# Nanobody substitutions against a cysteine-rich CPCC domain-containing protein

The target was a cysteine-rich CPCC domain-containing protein from Zavarzinia aquatilis.

Target sequence, possibly a single domain: MLKPPYRCPCCRSRTFYEQGGLEICPVCFWEDDGQGDLDADEVHGGPNGSLSLTAARRNYAACGASDPLYQDSVRPLTEDER

Starting nanobody, numbered sequentially along the chain: QVQLVETGGGLVQAGGSLRLSCAASGRTSSIYRTAWFRQAPGTEREFVALITRRGGTLYADSVKGRFVISRDNDKNMAYLQMNSLKSEDTAIYYCGATTRTASSILRRDSDYDYWGQGTQVTVSS

Predicted structure:
């Protein structure tokens, strides 16, 4: 399979094969519910629970995961994912 | 290991409803996604709907607004409520599950590791 062409909206790593396809980013563990910059402040209440994308981005910057609960599940991005 | 058993198939008139059930047993806590696929004679297995462990849902365009996928984690059950059934919905319906978390195209049958035996749904006009 080719490299994933789409960036995770939370950590910006190239980890997704689709946009809004409910893939879980292996770098930050954001589940792609289709949120992006235009609705980043909204809490959708779906697979990311009470997190908005804005909150997930702040979590990633602070602890390396979209949610601190996933710190043991995530990994650093690879060069191909940059 | 995970075992899956589908129930709830049968004969129903067009416009009617059925609810399919998928009972999971074994290492069910490791299931990340559960999906329904269907296969009519002479066709490839077709994605219908999925639900993720975190509750995300995705539907094939042909069933949006008519079918609802849900799950009961306490009972290790996934459900497919099928409403406004059409003759084109006639197929064997399969429940699939995966324990993989890697990025993948979740609408492909090759991304699911465990399958039930299937349950027949027949929609008569």
């Amino acid at each position: 399979m080719l490299k994933p062409p789409y960036r995770c909206p939370c950590c910006r790593s190239r980890t997704f094969y689709e946009q809004g396809g409910l893939e879980i980013c292996p770098v930050c563990f954001w589940e792609d519910d289709g949120q992006g910059d235009l609705d980043a402040d909204e809490v959708h209440g779906g697979p990311n629970g009470s997190l908005s994308l804005t909150a997930a981005r702040r979590n990633y910057a602070a602890c390396g995961a979209s949610d601190p609960l996933y710190q043991d599940s995530v990994r650093p991005l690879t060069e191909d994912e940059r | 290991q995970v075992q899956l058993v589908e129930t709830g198939g049968g004969l129903v008139q067009a416009g009617g409803s059925l609810r399919l059930s998928c009972a999971a047993s074994g290492r069910t806590s490791s299931i990340y996604r559960t999906a329904w696929f269907r296969q009519a004679p002479g066709t490839e297995r077709e994605f219908v709907a999925l639900i993720t462990r975190r509750g995300g849902t995705l539907y094939a365009d042909s069933v949006k607004g008519r079918f609802v996928i849900s799950r009961d984690n306490d009972k290790n059950m996934a459900y497919l409520q099928m409403n406004s059934l059409k003759s084109e919905d006639t197929a064997i319906y399969y429940c699939g599950a995966t324990t993989r978390t890697a990025s993948s195209i979740l609408r492909r049958d090759s991304d699911y590791d465990y399958w039930g035996q299937g349950t027949q749904v027949t929609v008569s006009s």

All structures and binding changes here are computational predictions, not experimental observations.

## R54→M

R54→M was expected to weaken binding. In the starting design, R54 in the binder's CDR2 formed a salt bridge with target E31, hydrogen-bonded to Y70 and the F29 backbone, and packed against E31, P47 and Y70. The variant could not be placed reliably on the target. Methionine keeps a long side chain but has neither the charge nor the hydrogen-bond donors, which probably explains the loss.

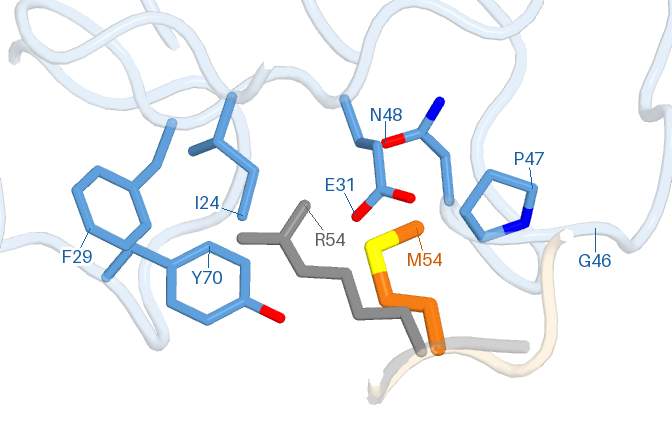
R54→M overlaid on the earlier pose near target F29, E31, P47 and Y70, with the old side chain gray, the new one orange and target residues blue. Each close-up shows one of several predicted models, with close polar atoms joined by dashes; the text follows the consensus of the predictions, so the two can differ.

## R54→T + S103→Y

In the R54→T + S103→Y variant, the modelled interaction was weakened. Binder S103, in CDR3, had hydrogen-bonded to the backbone of target T15 and rested against Y17. No dependable pose emerged for the variant. Threonine is too short and uncharged to take over R54's network, which could account for the result, so the tyrosine's own effect remained unknown.

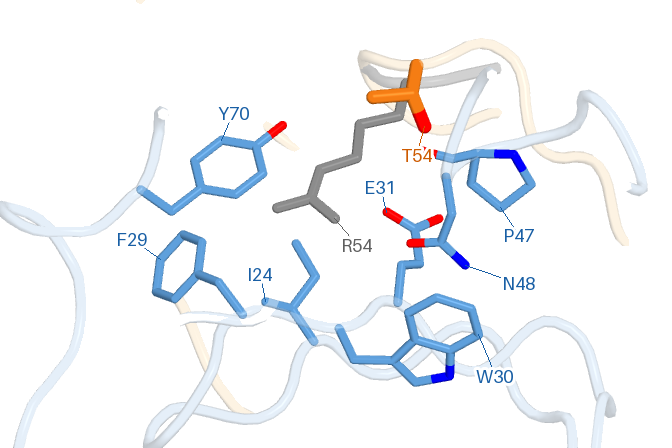
R54→T overlaid on the earlier pose, with target F29, E31, P47 and Y70.

## T101→D

Following T101→D, the target was predicted to be bound less well than by the current lead, still the starting design. T101 in CDR3 had only grazed target I24, and the variant's binding geometry was uncertain. A plausible reading is that a carboxylate, which is costly to strip of water, suited this hydrophobic neighbourhood poorly.

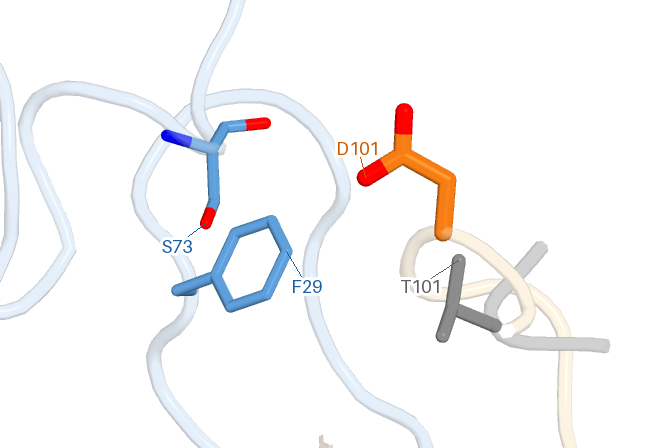
T101→D with target F29 and S73.

## G56→A + R107→K

G56→A + R107→K gave a predicted affinity loss. G56 in CDR2 had lain lightly against target L22, E31 and P47, while R107 in CDR3 had formed a salt bridge with target E18. The new contacts could not be established. Alanine adds bulk where there was no side chain, and lysine keeps the charge but loses arginine's flat guanidinium group. Either might have been responsible.

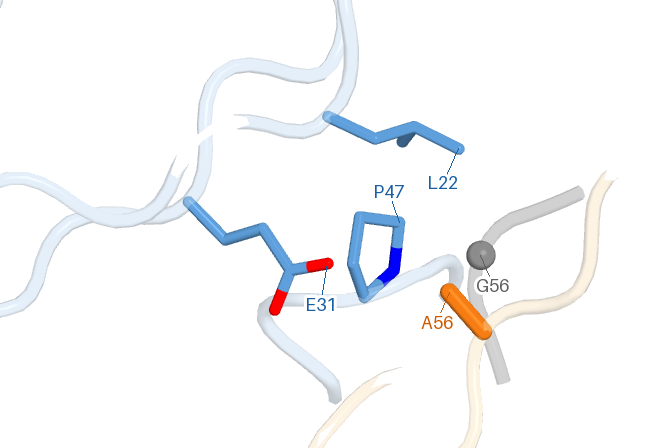
G56→A with target L22, E31 and P47.

## L50→M + R54→H

L50→M + R54→H was expected to reduce binding. Binder L50 had made only marginal contact with target L22, and the variant found no convincing pose. Histidine can hydrogen-bond, but it is shorter than arginine and mostly neutral, making it an unlikely substitute in the salt bridge to target E31. That fitted the earlier R54 results, although the methionine could also have contributed.

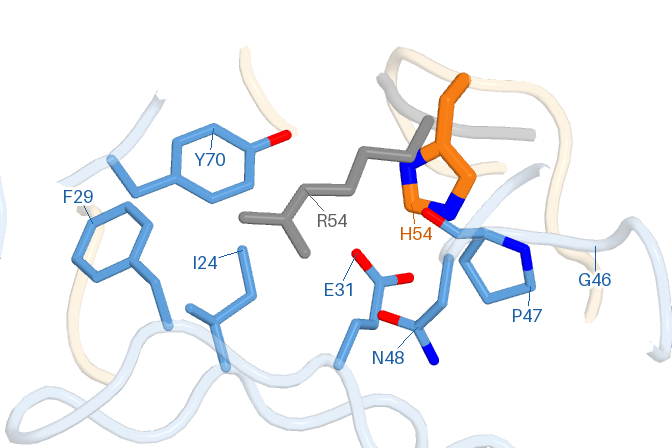
R54→H overlaid on the earlier pose, with target F29, E31, P47 and Y70.

## Y32→S

In the Y32→S variant, the computed interaction was weaker. Y32 in CDR1 had just brushed target I24 and F29, and with serine the placement became unreliable. Such light contacts do not fully explain the outcome. The ring may have helped cover this nonpolar patch or supported the binder's own loops.

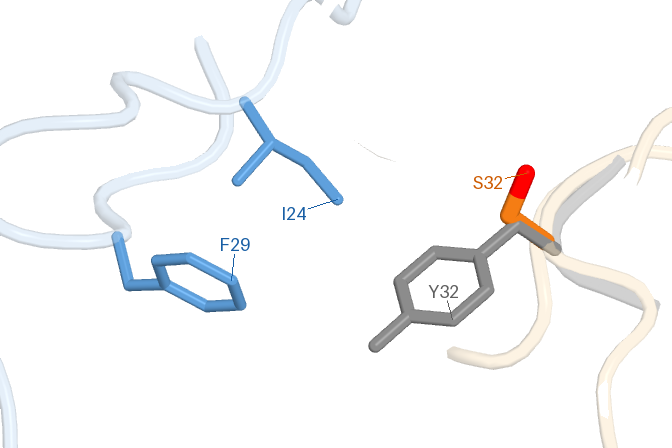
Y32→S overlaid on the earlier pose, with target I24 and F29.

## G56→H + S104→K

After G56→H + S104→K, predicted binding was poorer than for the current lead. Binder G56 had skimmed target L22, E31 and P47, and binder S104 had skimmed Y17 and E23. A lysine near E23 might look attractive, but no trustworthy pose was obtained to support a salt bridge. Both substitutions enlarged small residues close to the target, so crowding at either was possible.

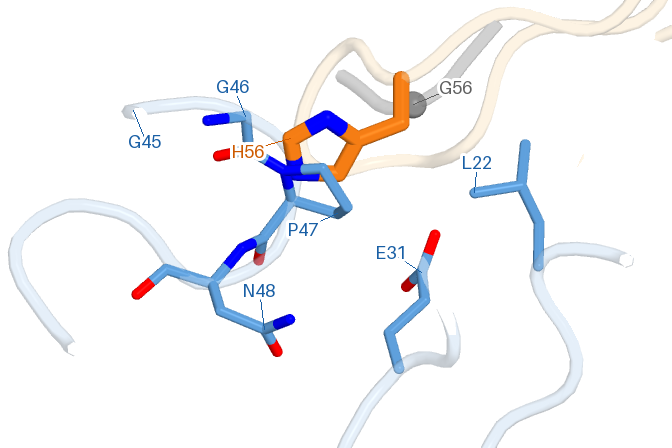
G56→H overlaid on the earlier pose, with target L22, E31, P47 and N48.

## R108→F

R108→F brought a predicted drop in affinity. R108 in CDR3 had no persistent contact with the target, and the phenylalanine variant's position was unresolved, so the contacts offered no explanation. Trading a charged residue for an aromatic one may have changed how the loop sat.

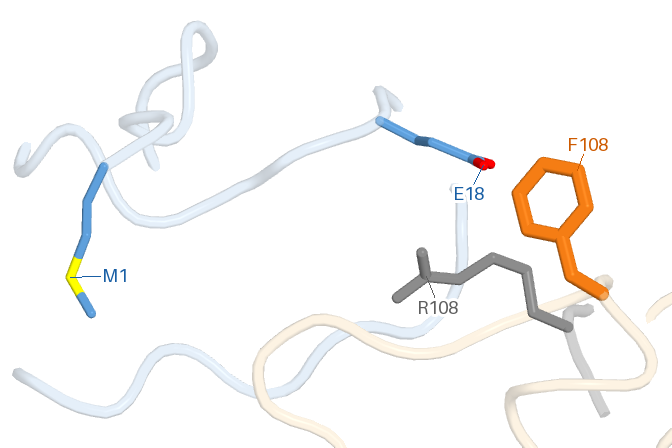
R108→F with target M1 and E18.

## T52→R

T52→R was expected to impair binding. T52 in CDR2 had packed against target L22 and E31 and hydrogen-bonded to E31. The variant did not settle into a reliable pose. Although arginine complements glutamate in charge, E31 was already paired with binder R54, and a long side chain probably fitted badly in a space suited to threonine.

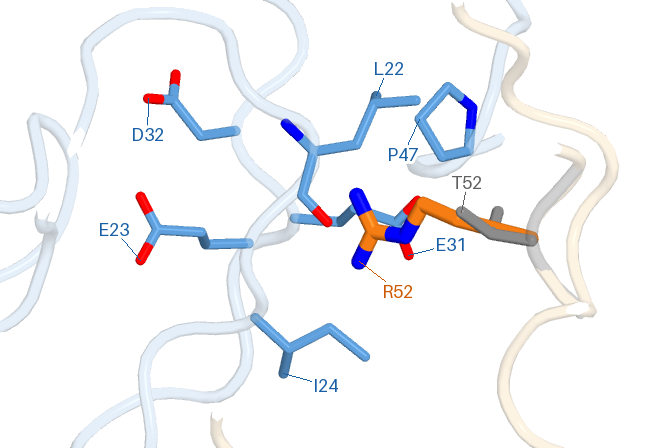
T52→R overlaid on the earlier pose, with target L22, E31 and D32.

## G56→V

In the G56→V variant, the modelled interaction was weakened, and no clear pose remained. This time the glycine was changed alone, so the loss could be assigned to binder position 56. Branched valine may have crowded target L22, E31 and P47, or restricted a backbone shape that glycine adopts easily.

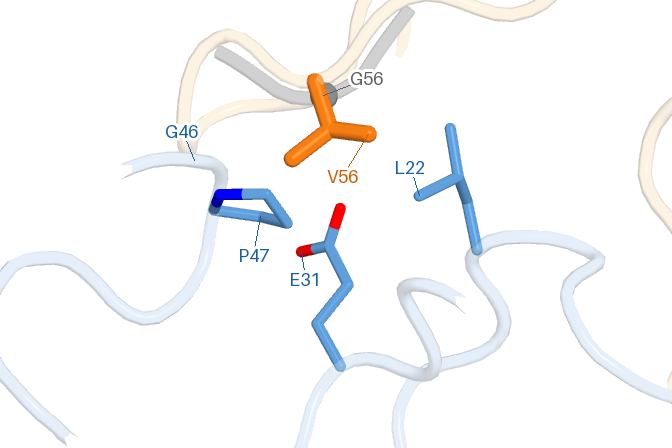
G56→V overlaid on the earlier pose, with target L22, E31 and P47.

## T52→S

Following T52→S, the target was predicted to be held less well than by the current lead. The variant's contacts were uncertain. Serine retains a hydroxyl that could reach target E31, but lacks threonine's methyl group, which may have packed on L22 and oriented the hydroxyl. With both a larger and a smaller residue disfavored, binder position 52 appeared to need a close fit.

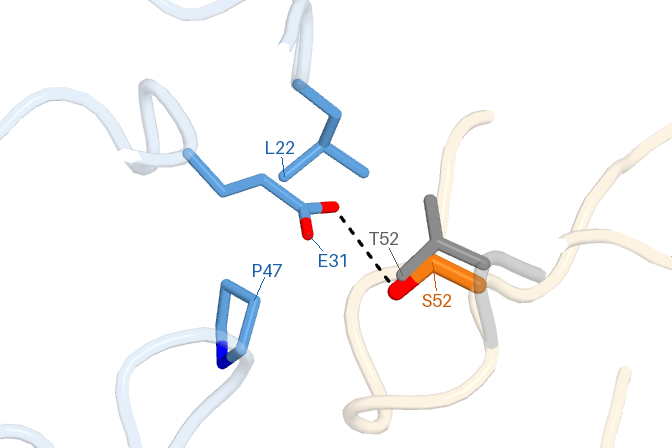
T52→S with target L22, E31 and P47.

## G56→L

G56→L produced a predicted affinity loss, again without a credible pose. Leucine could in principle pack with target L22 and P47, but it did no more to rescue this binder position than valine had. Every variant replacing G56 had lost ground, consistent with a need for minimal bulk or for glycine's backbone freedom.

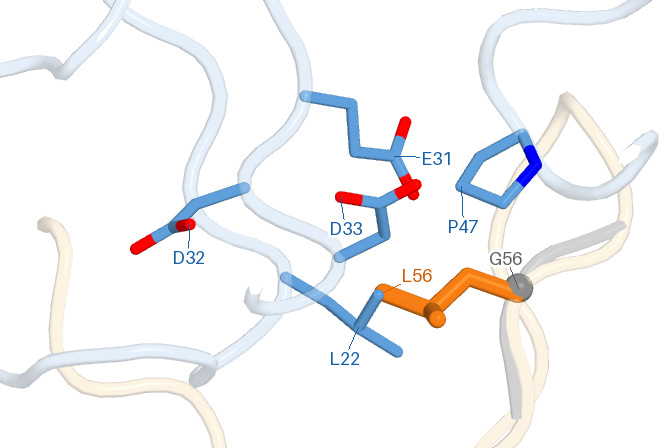
G56→L overlaid on the earlier pose, with target L22, E31 and P47.

## T57→I

T57→I was expected to improve binding, and it became the current lead. This CDR2 residue touched target L22 only lightly both before and after, so no new contact explained the gain. Isoleucine keeps threonine's β-branching while replacing the hydroxyl with hydrocarbon, and it may have steadied the local backbone or suited the surroundings of L22 better.

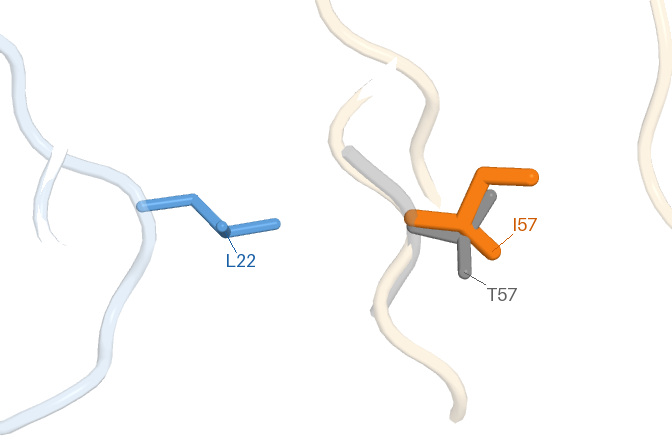
T57→I with target L22.

## I105→E

In the I105→E variant, the predicted interaction was greatly weakened. In the current lead, I105 in CDR3 packed against target Y17 and E18, whereas the variant could not be positioned with any certainty. Glutamate probably carried two penalties: it removed a hydrophobic partner for the tyrosine ring, and it put a negative charge beside E18.

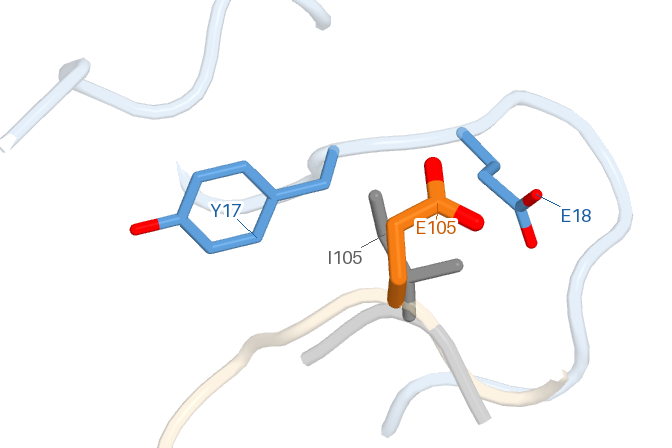
I105→E overlaid on the earlier pose, with target Y17 and E18.

## T101→L

Following T101→L, the target was predicted to be bound about as well as by the current lead, and the substitution was not kept. Binder T101 had only grazed target I24, while leucine packed against both I24 and F29. Tolerating leucine but not aspartate suggested a nonpolar site, yet the added packing brought no clear benefit in this background.

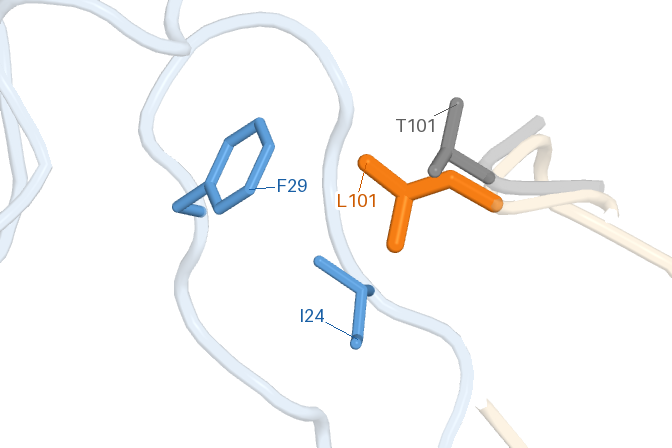
T101→L with target I24 and F29.

## A102→L

A102→L gave a predicted affinity gain and joined T57→I in the current lead. A102 in CDR3 had made no lasting contact with the target, but leucine reached target P26 and packed against it. A proline ring offers a rigid nonpolar surface, and covering it with the longer side chain was the likely source of the improvement.

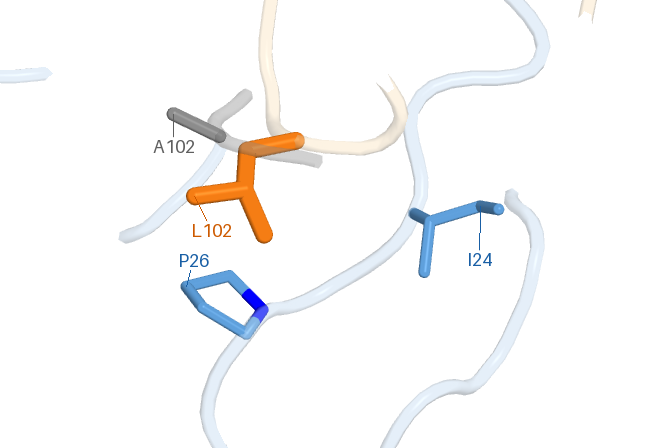
A102→L with target I24 and P26.

## T98→S + T101→L

T98→S + T101→L was expected to improve binding substantially, and both substitutions were carried forward. Binder position 98 had no stable target contact as either threonine or serine. Position 101 went from brushing target I24 to packing on F29, while binder Y32 lost the packing on I24 that it had in the preceding lead.

T101→L alone had been roughly neutral, but that was before L102 was present, and T98→S was never tried separately. Neither could therefore take the credit. The smaller serine may have let CDR3 settle differently, or the adjacent leucines may have worked together.

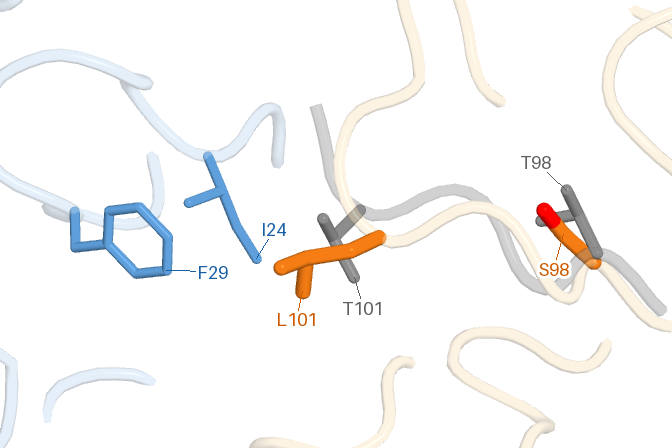
T98→S + T101→L with target I24 and F29.

## R33→Y

In the R33→Y variant, the computed interaction was much weaker, and no reliable pose was found. R33 in CDR1 made only glancing contact with target I24 in the current lead, too little to explain so large a loss. In the starting design it had also hydrogen-bonded to the backbone of target L22, so it lay close to the interface. A rigid ring may have fitted poorly there, or the positive charge may have mattered near this acidic surface.

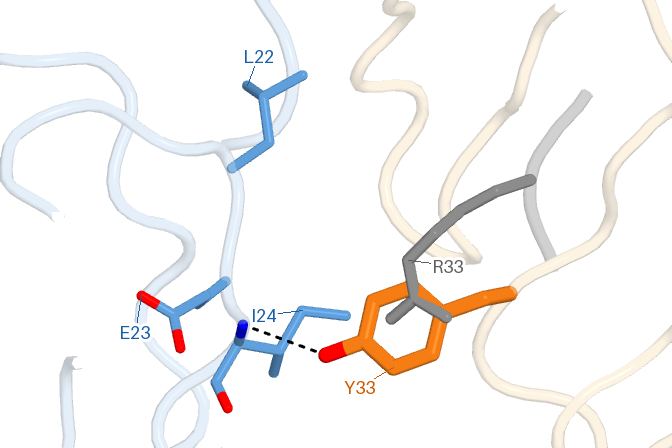
R33→Y with target L22, E23 and I24.

## I57→L + L106→E

After I57→L + L106→E, predicted binding was far poorer than for the current lead. Binder I57 had lightly touched target L22, and L106 in CDR3 had packed against the same residue. The variant's arrangement was indeterminate. Putting a charge against L22 seemed the likelier culprit, but leucine also removed the β-branching at position 57, and the two effects were not separated.

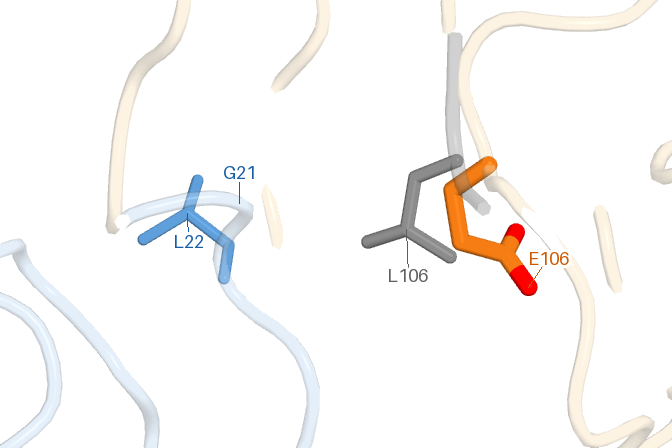
L106→E overlaid on the earlier pose, with target G21 and L22.

## The resulting design

The best design overall carried T57→I + T98→S + T101→L + A102→L. It was predicted to bind far better than the starting nanobody, and its interface was modelled with confidence.

Final sequence: QVQLVETGGGLVQAGGSLRLSCAASGRTSSIYRTAWFRQAPGTEREFVALITRRGGILYADSVKGRFVISRDNDKNMAYLQMNSLKSEDTAIYYCGASTRLLSSILRRDSDYDYWGQGTQVTVSS

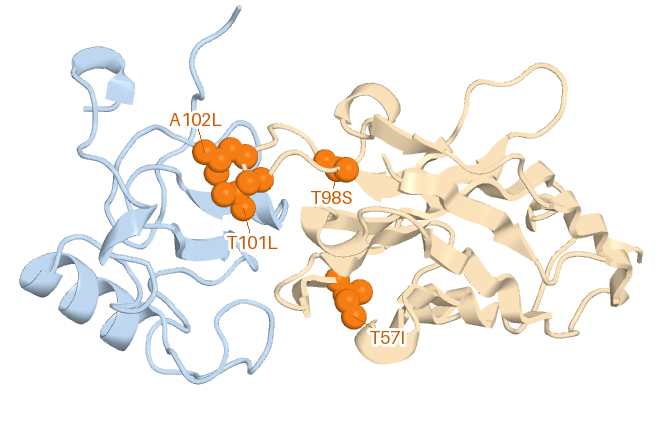
The whole final complex, with the target pale blue, the binder pale orange and side chains that differ from the start as orange spheres.

## What this target wants from a binder

The predictions favored a polar anchor in CDR2, centred on target E31. In the final model, binder R54 formed a salt bridge with E31, packed against E31, P47 and Y70, and hydrogen-bonded to N48, Y70 and the backbones of F29 and P47. Binder T52 added a hydrogen bond to E31 and packed on L22. Arginine and threonine were preferred over every alternative tried at these positions. Nearby, the predictions favored glycine at 56 and isoleucine at 57.

In CDR3, they favored mostly hydrophobic side chains. Binder L101 covered target F29, L102 covered I24 and P26, and L106 covered L22. Binder S104 rested on Y17, I105 packed on Y17 and E18, and R107 supplied a salt bridge to E18. S98 belonged to the favored combination, though its own contribution was unresolved.

The predictions argued against acidic residues at binder positions 101 and 105, and probably 106, as well as added bulk at 56 and resizing at 52. They also favored retaining binder Y32, R33 and R108, whose replacement lowered predicted binding even though they had little or no direct contact with the target at the time.